# Changing a minibinder against a DUF465 protein, one residue at a time

The target, a DUF465 domain-containing protein from *Marinicella litoralis*: MMTQPKNIKALIQTAHYLQRPDIELLDKLQQLKDEIVRVSHQPEPDLKLHRFLMNHLKRTQQQLSEFRKSNSFDG

The starting binder, 76 residues in three helices: SAERRRRAARRLRTVVSVLEDALEDARRAPENRPELVAEARALRENALERLRPELSPEEYEDARVVLTRLVRRIAA

Modelled complex:
């Protein structure tokens, strides 16, 4: 049974180290997609921020693809 | 609630990861640093606005300090 982290800084570090790289990349992708949608629906969308988030989504997709290729023999 | 805080922590982790990527980008292409700083500040403000109702005041202050430090590193 897991104990609750004491503050947000420790929680961030714990979550980062305890998850598999592919699971972390998938989580990052989902968070980026959600944020992109939210920014797009603002009354005055910040187009530069939107493009910035889209670029990082693409980078994250590439990272996940590369990870899966290098781990295809290991299941 | 615990679920809300856990979701907020995941959201914060993602923002930190994006800012760390931006830091690397600023190091690789210093000519882009002014735009990256502006984008990083916008991301920080957006993230903190979304996190405020989900975190305790102590957790929120911790998040603000972490994100502000990252933005300052990008600007350096």

The site is mostly helical. Near the target's N-terminus lie the nonpolar I8, L11, I12 and A15. Next comes a largely polar stretch with E24, D27, K28, Q31, E35 and R38, then the hydrophobic L49, F52 and L53, followed by H56 and R59.

All structures and binding outcomes here are computed predictions, and none has been measured in an assay. Each variant makes one change to the current lead, the best design so far, and is compared with it. The first lead is the starting binder, which the model cannot place on the target with confidence.

## E59F

Replacing glutamate with phenylalanine in binder helix 3 gives a variant that is predicted to bind worse. It trades a charge for a large aromatic ring, but neither version settles on the target, so no contacts explain the drop. E59 stays.

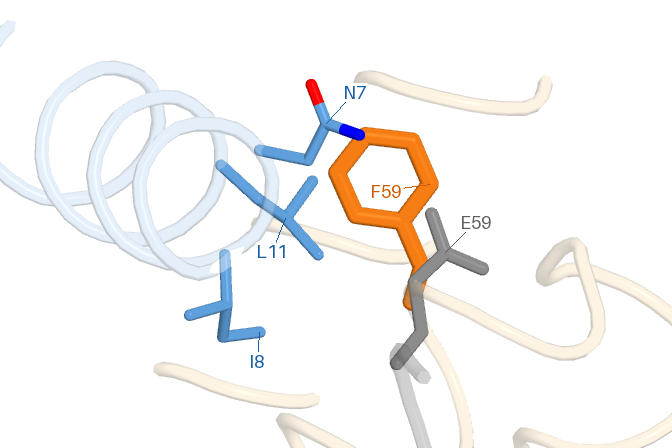
E59F near target N7, I8 and L11, with the old side chain in gray, the new one in orange and target residues in blue. In every panel, a dashed line is a polar contact in that particular model; the text follows the consensus of the predictions, so the two can differ.

## R10H

With histidine at position 10 of helix 1, the binder is less likely to bind, by the model. Histidine is shorter than arginine and mostly uncharged. The placement is uncertain before and after, so the loss cannot be tied to an interaction, and R10 is kept.

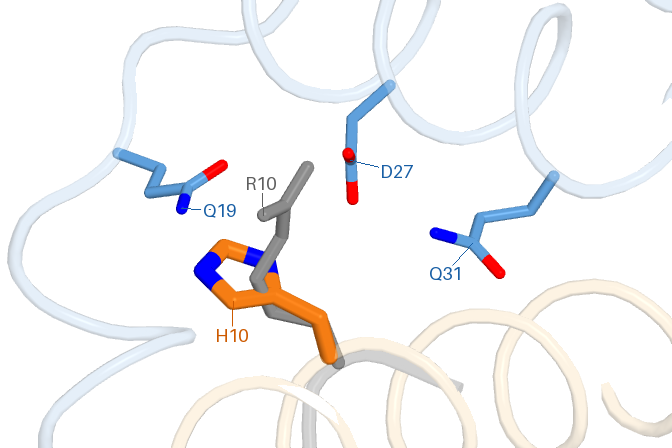
R10H with target Q19, D27 and Q31.

## A9P

Proline at binder position 9 is also predicted to bind worse. There is still no reliable complex to inspect. Proline lacks the backbone NH that a helix uses for hydrogen bonding, so disruption of helix 1 is a reasonable guess. The lead keeps its alanine.

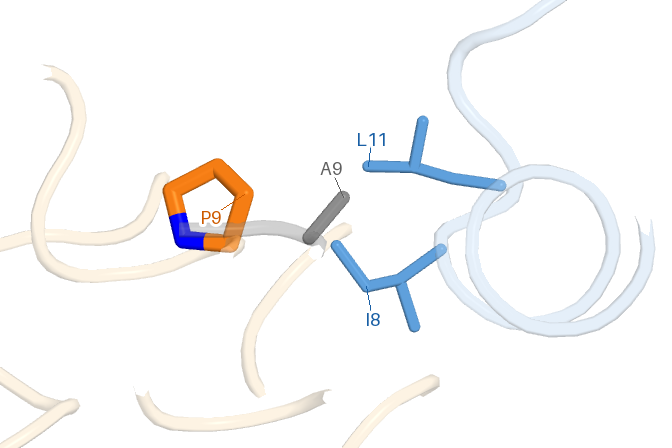
A9P with target I8 and L11.

## R13N

Predicted binding is about the same when R13 in helix 1 becomes asparagine. The side chain loses length and charge, but with neither version convincingly docked, this says little about what the position needs. The change is not kept.

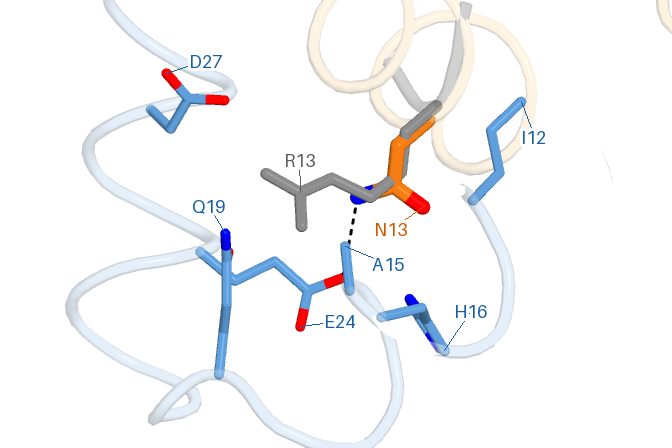
R13N with target residues including A15, H16, E24 and D27.

## D25N

Turning D25 of helix 1 into asparagine makes binding less likely, by the model. The change removes a negative charge while preserving size. That suggests the charge is useful, though no dependable pose exists to show a partner for it. D25 remains.

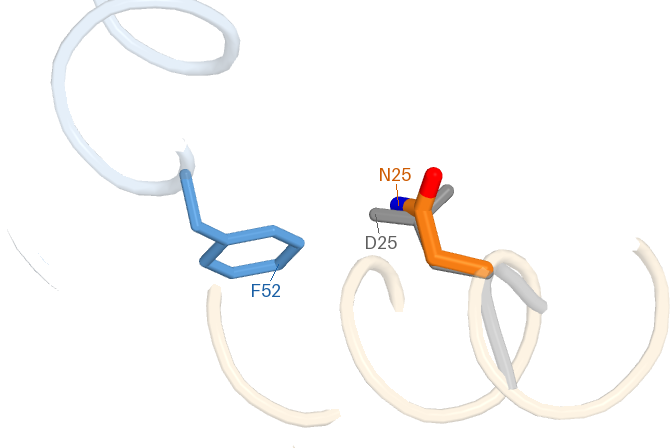
D25N with target F52, the old binder laid onto the new pose.

## R50M

Methionine in place of R50, in helix 2, leaves predicted binding roughly unchanged. This variant can be placed on the target, with M50 resting against target R38. A neutral chain can lie along an arginine without charge repulsion, but that brings no clear gain here, and the starting binder is still the lead.

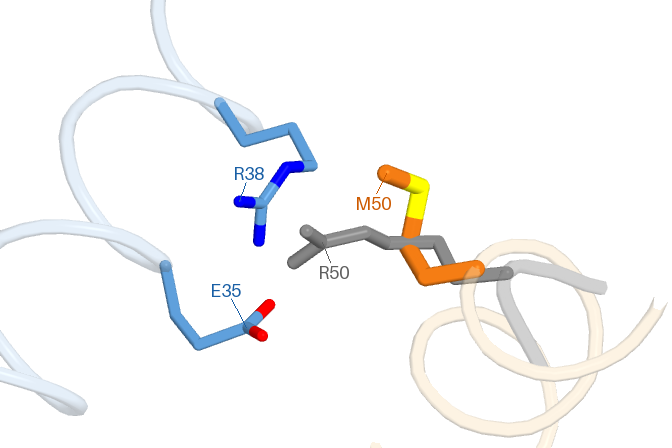
R50M with target E35 and R38.

## E39G

The variant with glycine at position 39 of helix 2 is predicted to bind far better. Where the starting binder had no settled placement, this one docks with G39 just grazing target F52.

So faint a contact is unlikely to account for the gain, and glycine generally destabilizes helices. The benefit more plausibly comes from what is removed: a charged glutamate here could keep helix 2 from approaching the target's hydrophobic surface. E39G becomes the current lead.

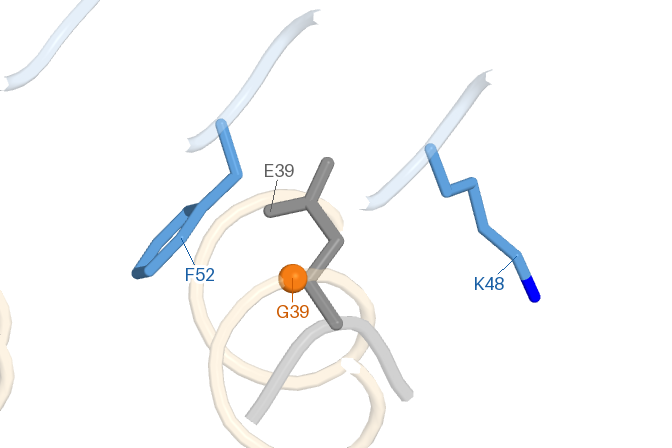
E39G with target K48 and F52.

## L43Y

Tyrosine at position 43, one turn further along helix 2, is predicted to bind better. The leucine already sits against target L49 and F52, and the tyrosine keeps both while extending to L53. Elsewhere, binder A40 meets F52, binder A63 meets target I8, and binder R13 gains a hydrogen bond to target H16.

A broad aromatic ring probably covers this hydrophobic patch more fully than leucine, and the distant contacts suggest that the whole binder seats a little differently. The current lead now carries E39G and L43Y.

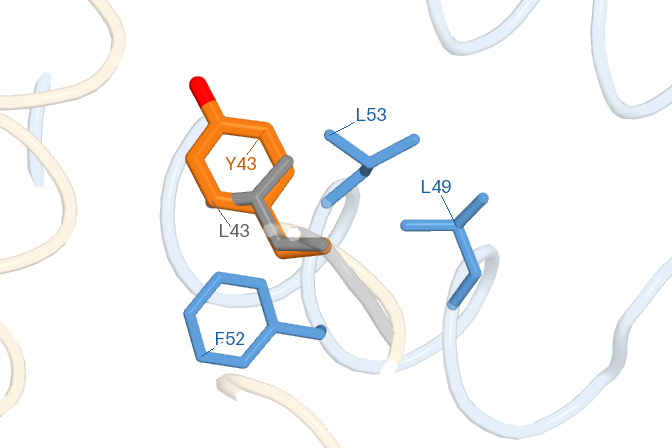
L43Y with target L49, F52 and L53.

## L67F

The model finds the binder about as likely to bind with phenylalanine at position 67 of helix 3. Neither side chain makes lasting contact with the target, so the extra bulk has no obvious partner. Binder L12 picks up target L11, without evident benefit. L67 stays.

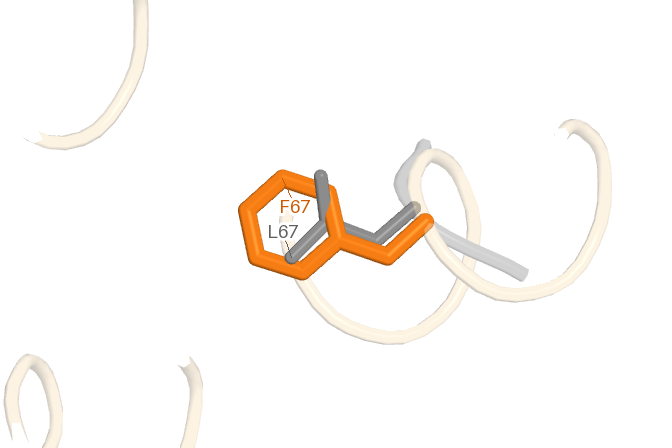
L67F, with no target residue close enough to be drawn.

## L12I

Swapping L12 of helix 1 for its isomer isoleucine makes little difference to predicted binding. Both nestle against target I8 and I12. This patch seems to accept either branching pattern on a nonpolar side chain of this size, and the leucine is retained.

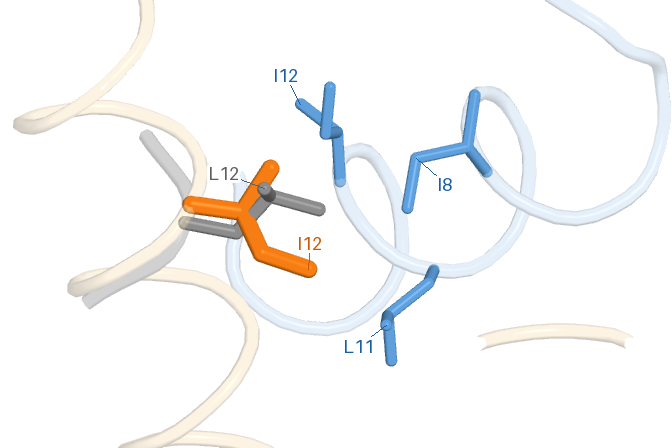
L12I with target I8, L11 and I12.

## V16I

Isoleucine at position 16 of helix 1 is predicted to bind about as well as valine. V16 has no persistent target contact, and the added carbon only brushes target I12. Binder D62 also gains a hydrogen bond to target N7. These additions appear too marginal to matter, and the lead is unchanged.

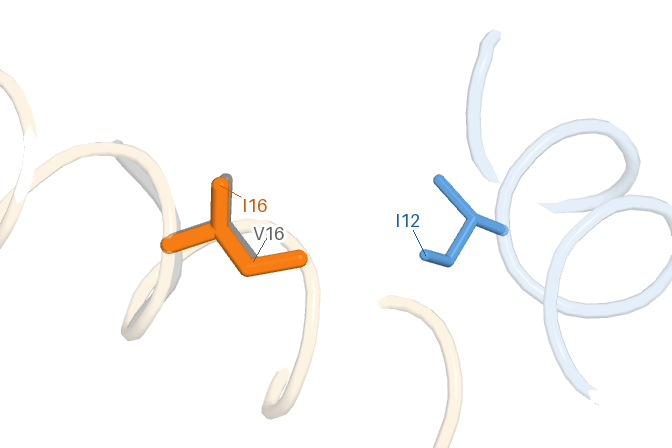
V16I with target I12.

## A22Y

A tyrosine at position 22 of helix 1 is predicted to bind worse. The alanine sits against target F52, whereas the tyrosine lies against L49 and L53, and the binder shifts on the target. Binder V18 loses target F52 and H56, and binder D21 no longer rests against target R59.

New contacts do form: binder R10 with target Q19, binder T14 with target D27, and a hydrogen bond from binder D21 to target H56. They apparently do not compensate. The likely problem is that the ring is too large for the space beside F52 and displaces helix 1. A22 is kept.

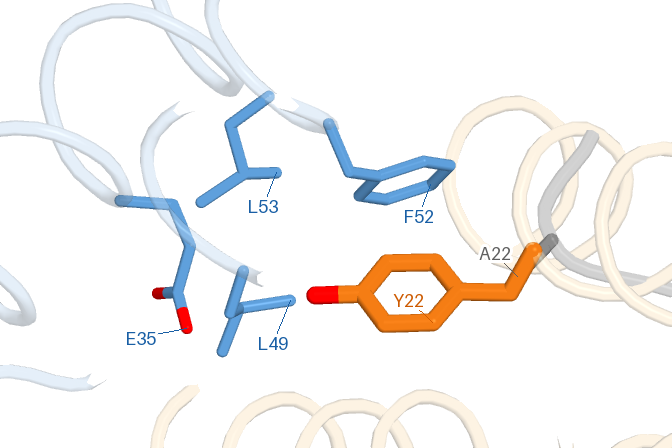
A22Y with target E35, L49, F52 and L53, the old binder laid onto the new pose.

## E59F, on the current lead

Made on the lead that carries E39G and L43Y, this change leaves predicted binding about level. Binder E59 only skims target N7 and I8, while F59 lies against P5 and I8, and binder R13 gains contact with target I12. The ring finds nonpolar partners, yet nothing improves, so it is not adopted. The same change was predicted to hurt the starting binder, a reminder that outcomes depend on the surrounding design.

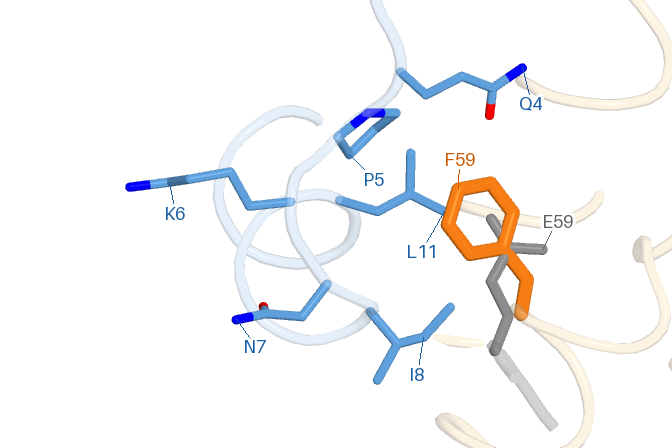
E59F with target residues including P5, N7 and I8.

## D21E

Lengthening D21 of helix 1 to glutamate has no clear effect on predicted binding. The aspartate forms salt bridges with target K28 and R59. Glutamate keeps the K28 bridge and still lies against R59, but exchanges that salt bridge for hydrogen bonds to target H56 and Q63. Binder E24 also loses its bridge to R59, and binder A63 leaves target I8. This looks like an even trade, and D21 stays.

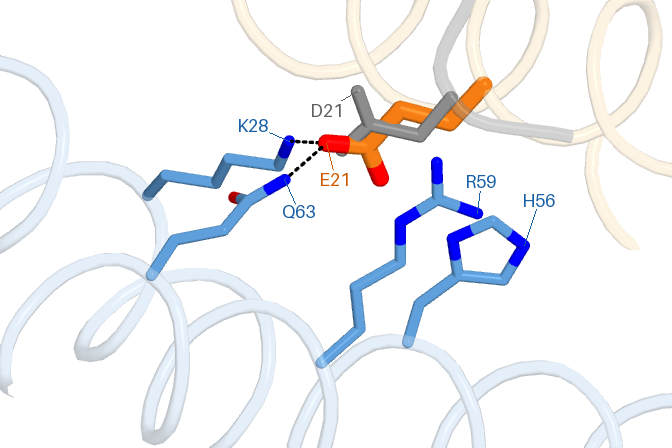
D21E with target K28, H56, R59 and Q63.

## A38Q

By the model, glutamine at position 38 of helix 2 makes binding neither more nor less likely. The alanine barely reaches target K48, and the longer glutamine lies against it. Meanwhile, binder R13 loses its hydrogen bond to target H16, and binder A63 loses target I8. Contact with a flexible lysine may be worth little, and the change is set aside.

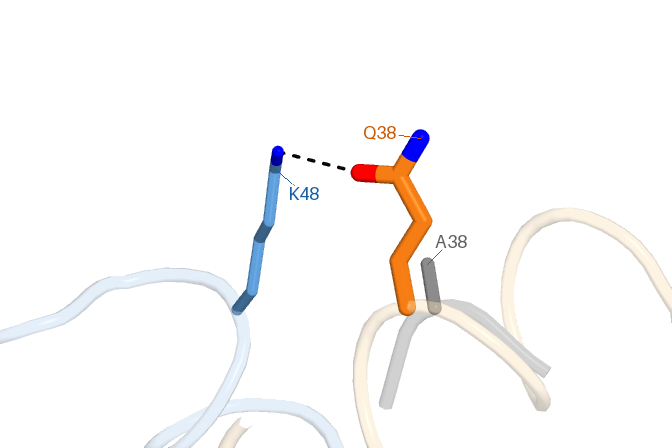
A38Q with target K48.

## L19A

Trimming L19 of helix 1 to alanine gives much the same predicted binding. The leucine's glancing contact with target F52 disappears. In helix 3, binder E59 now meets target I8 while A63 loses it, and binder D62 touches and hydrogen bonds to target N7. L19 seems to contribute little to the interface, but removing it gains nothing, so it remains.

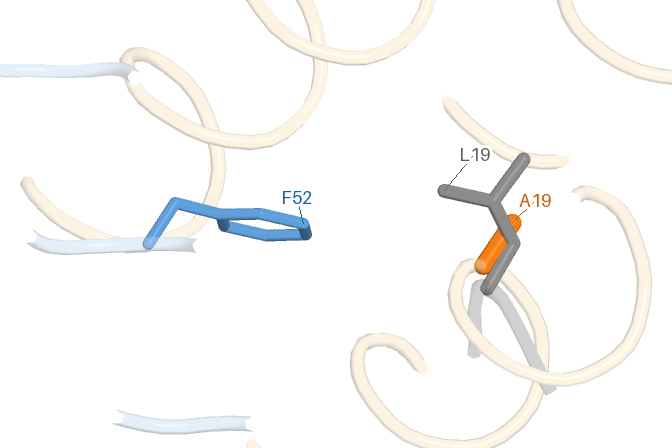
L19A with target F52.

## A9Y

The binder is predicted to bind about equally well with tyrosine at position 9. Both alanine and tyrosine contact target L11. Binder R13 gives up target H16 and E24 for a salt bridge with D27, and binder A63 loses target I8. There is evidently room for bulk here, which fits the idea that proline's trouble lay in the backbone. The lead keeps A9.

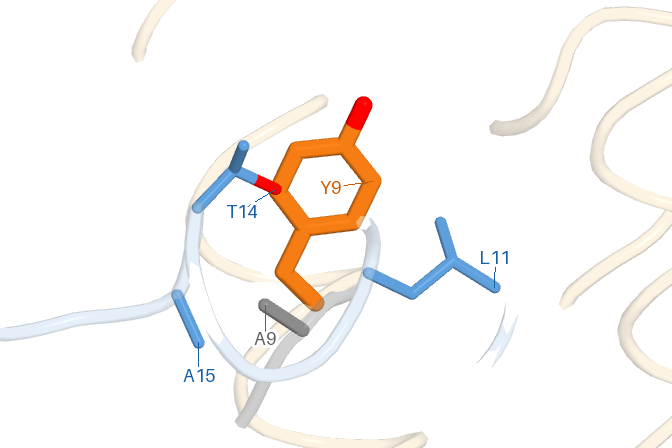
A9Y with target L11, T14 and A15.

## R10L

Leucine at binder position 10 yields no real change in predicted binding. The arginine's salt bridge with target D27 is lost, while leucine contacts target A15 and makes a backbone hydrogen bond to target Q31. Binder R13 takes over D27 and hydrogen bonds to target Q19 instead of H16. Binder E59 replaces A63 against target I8.

The neighboring arginine may be covering for the missing one. A positive charge at position 10 is thus dispensable in this lead, and the earlier drop with histidine remains unexplained. R10 stays.

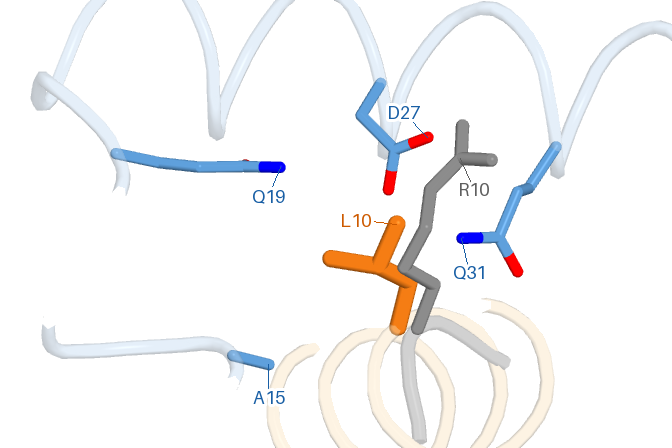
R10L with target A15, Q19, D27 and Q31.

## E59V

With valine at position 59 of helix 3, the variant is about as likely to bind as the lead, by the model. Glutamate's light touch on target N7 and I8 becomes a firmer contact with N7. Binder A9, R10 and D62 gain target A15, L18 and N7 respectively, while binder L12 loses target I12 and A63 loses I8. As with phenylalanine on this lead, contacts shuffle without net benefit, and E59 is kept.

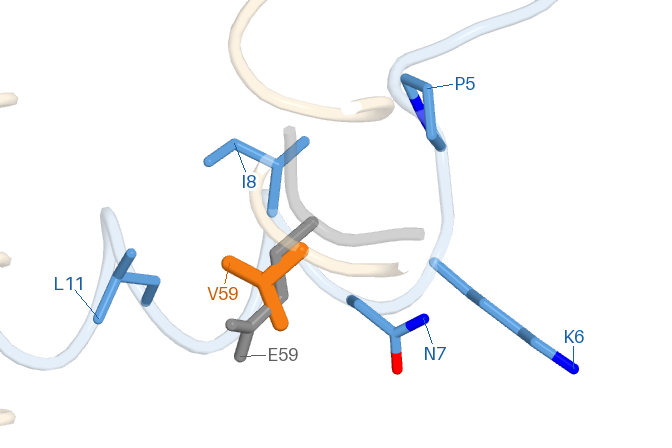
E59V with target residues including N7, I8 and L11.

## The resulting design

The best design overall carries E39G and L43Y: SAERRRRAARRLRTVVSVLEDALEDARRAPENRPELVAGARAYRENALERLRPELSPEEYEDARVVLTRLVRRIAA

It is predicted to bind far better than the starting binder, and its modelled interface is confident.

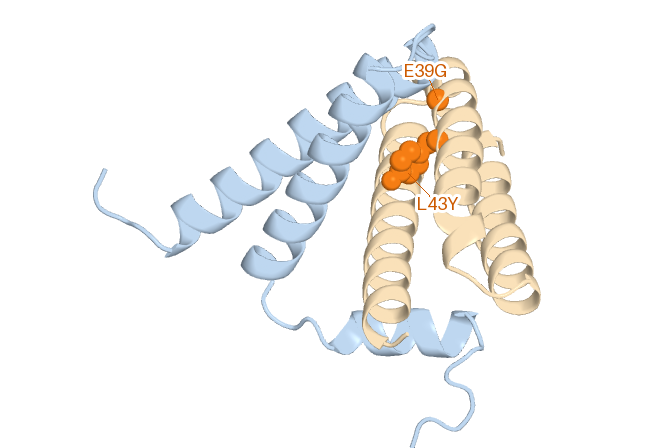
The whole final complex, with the target in pale blue, the binder in pale orange and the side chains that differ from the start as orange spheres.

## What this target wants from a binder

Above all, the predictions favor a close fit over target L49, F52 and L53. That means an aromatic side chain at binder position 43, with small residues nearby: glycine rather than glutamate at 39, and alanine rather than tyrosine at 22. Binder V18, A40 and A42 complete this nonpolar surface. A second patch, target I8, L11 and I12, is covered mainly by binder A9 and L12, with isoleucine serving equally well at 12.

The modelled polar contacts favor complementary charges. Binder D21, E24 and D25 face target R59, with D21 also reaching K28, and binder E35 pairs with target R51. Binder R10 and R13 meet target D27 and E24, while binder R11 and R50 pair with target E35. Binder S17 hydrogen bonds to target K28, and N46 to target E35 and R38. Most of these were not tested individually in a docked design, and those at 10 and 21 can be rearranged without predicted cost.

The predictions argue against crowding F52 with bulk at 22 or glutamate at 39. With less certainty, since these changes were made on an undocked binder, they also disfavor proline at 9, histidine at 10 and neutralizing D25. Larger or more hydrophobic side chains at 9, 16, 38, 59 and 67 bring no predicted gain, so an added contact alone is a poor reason to keep a change.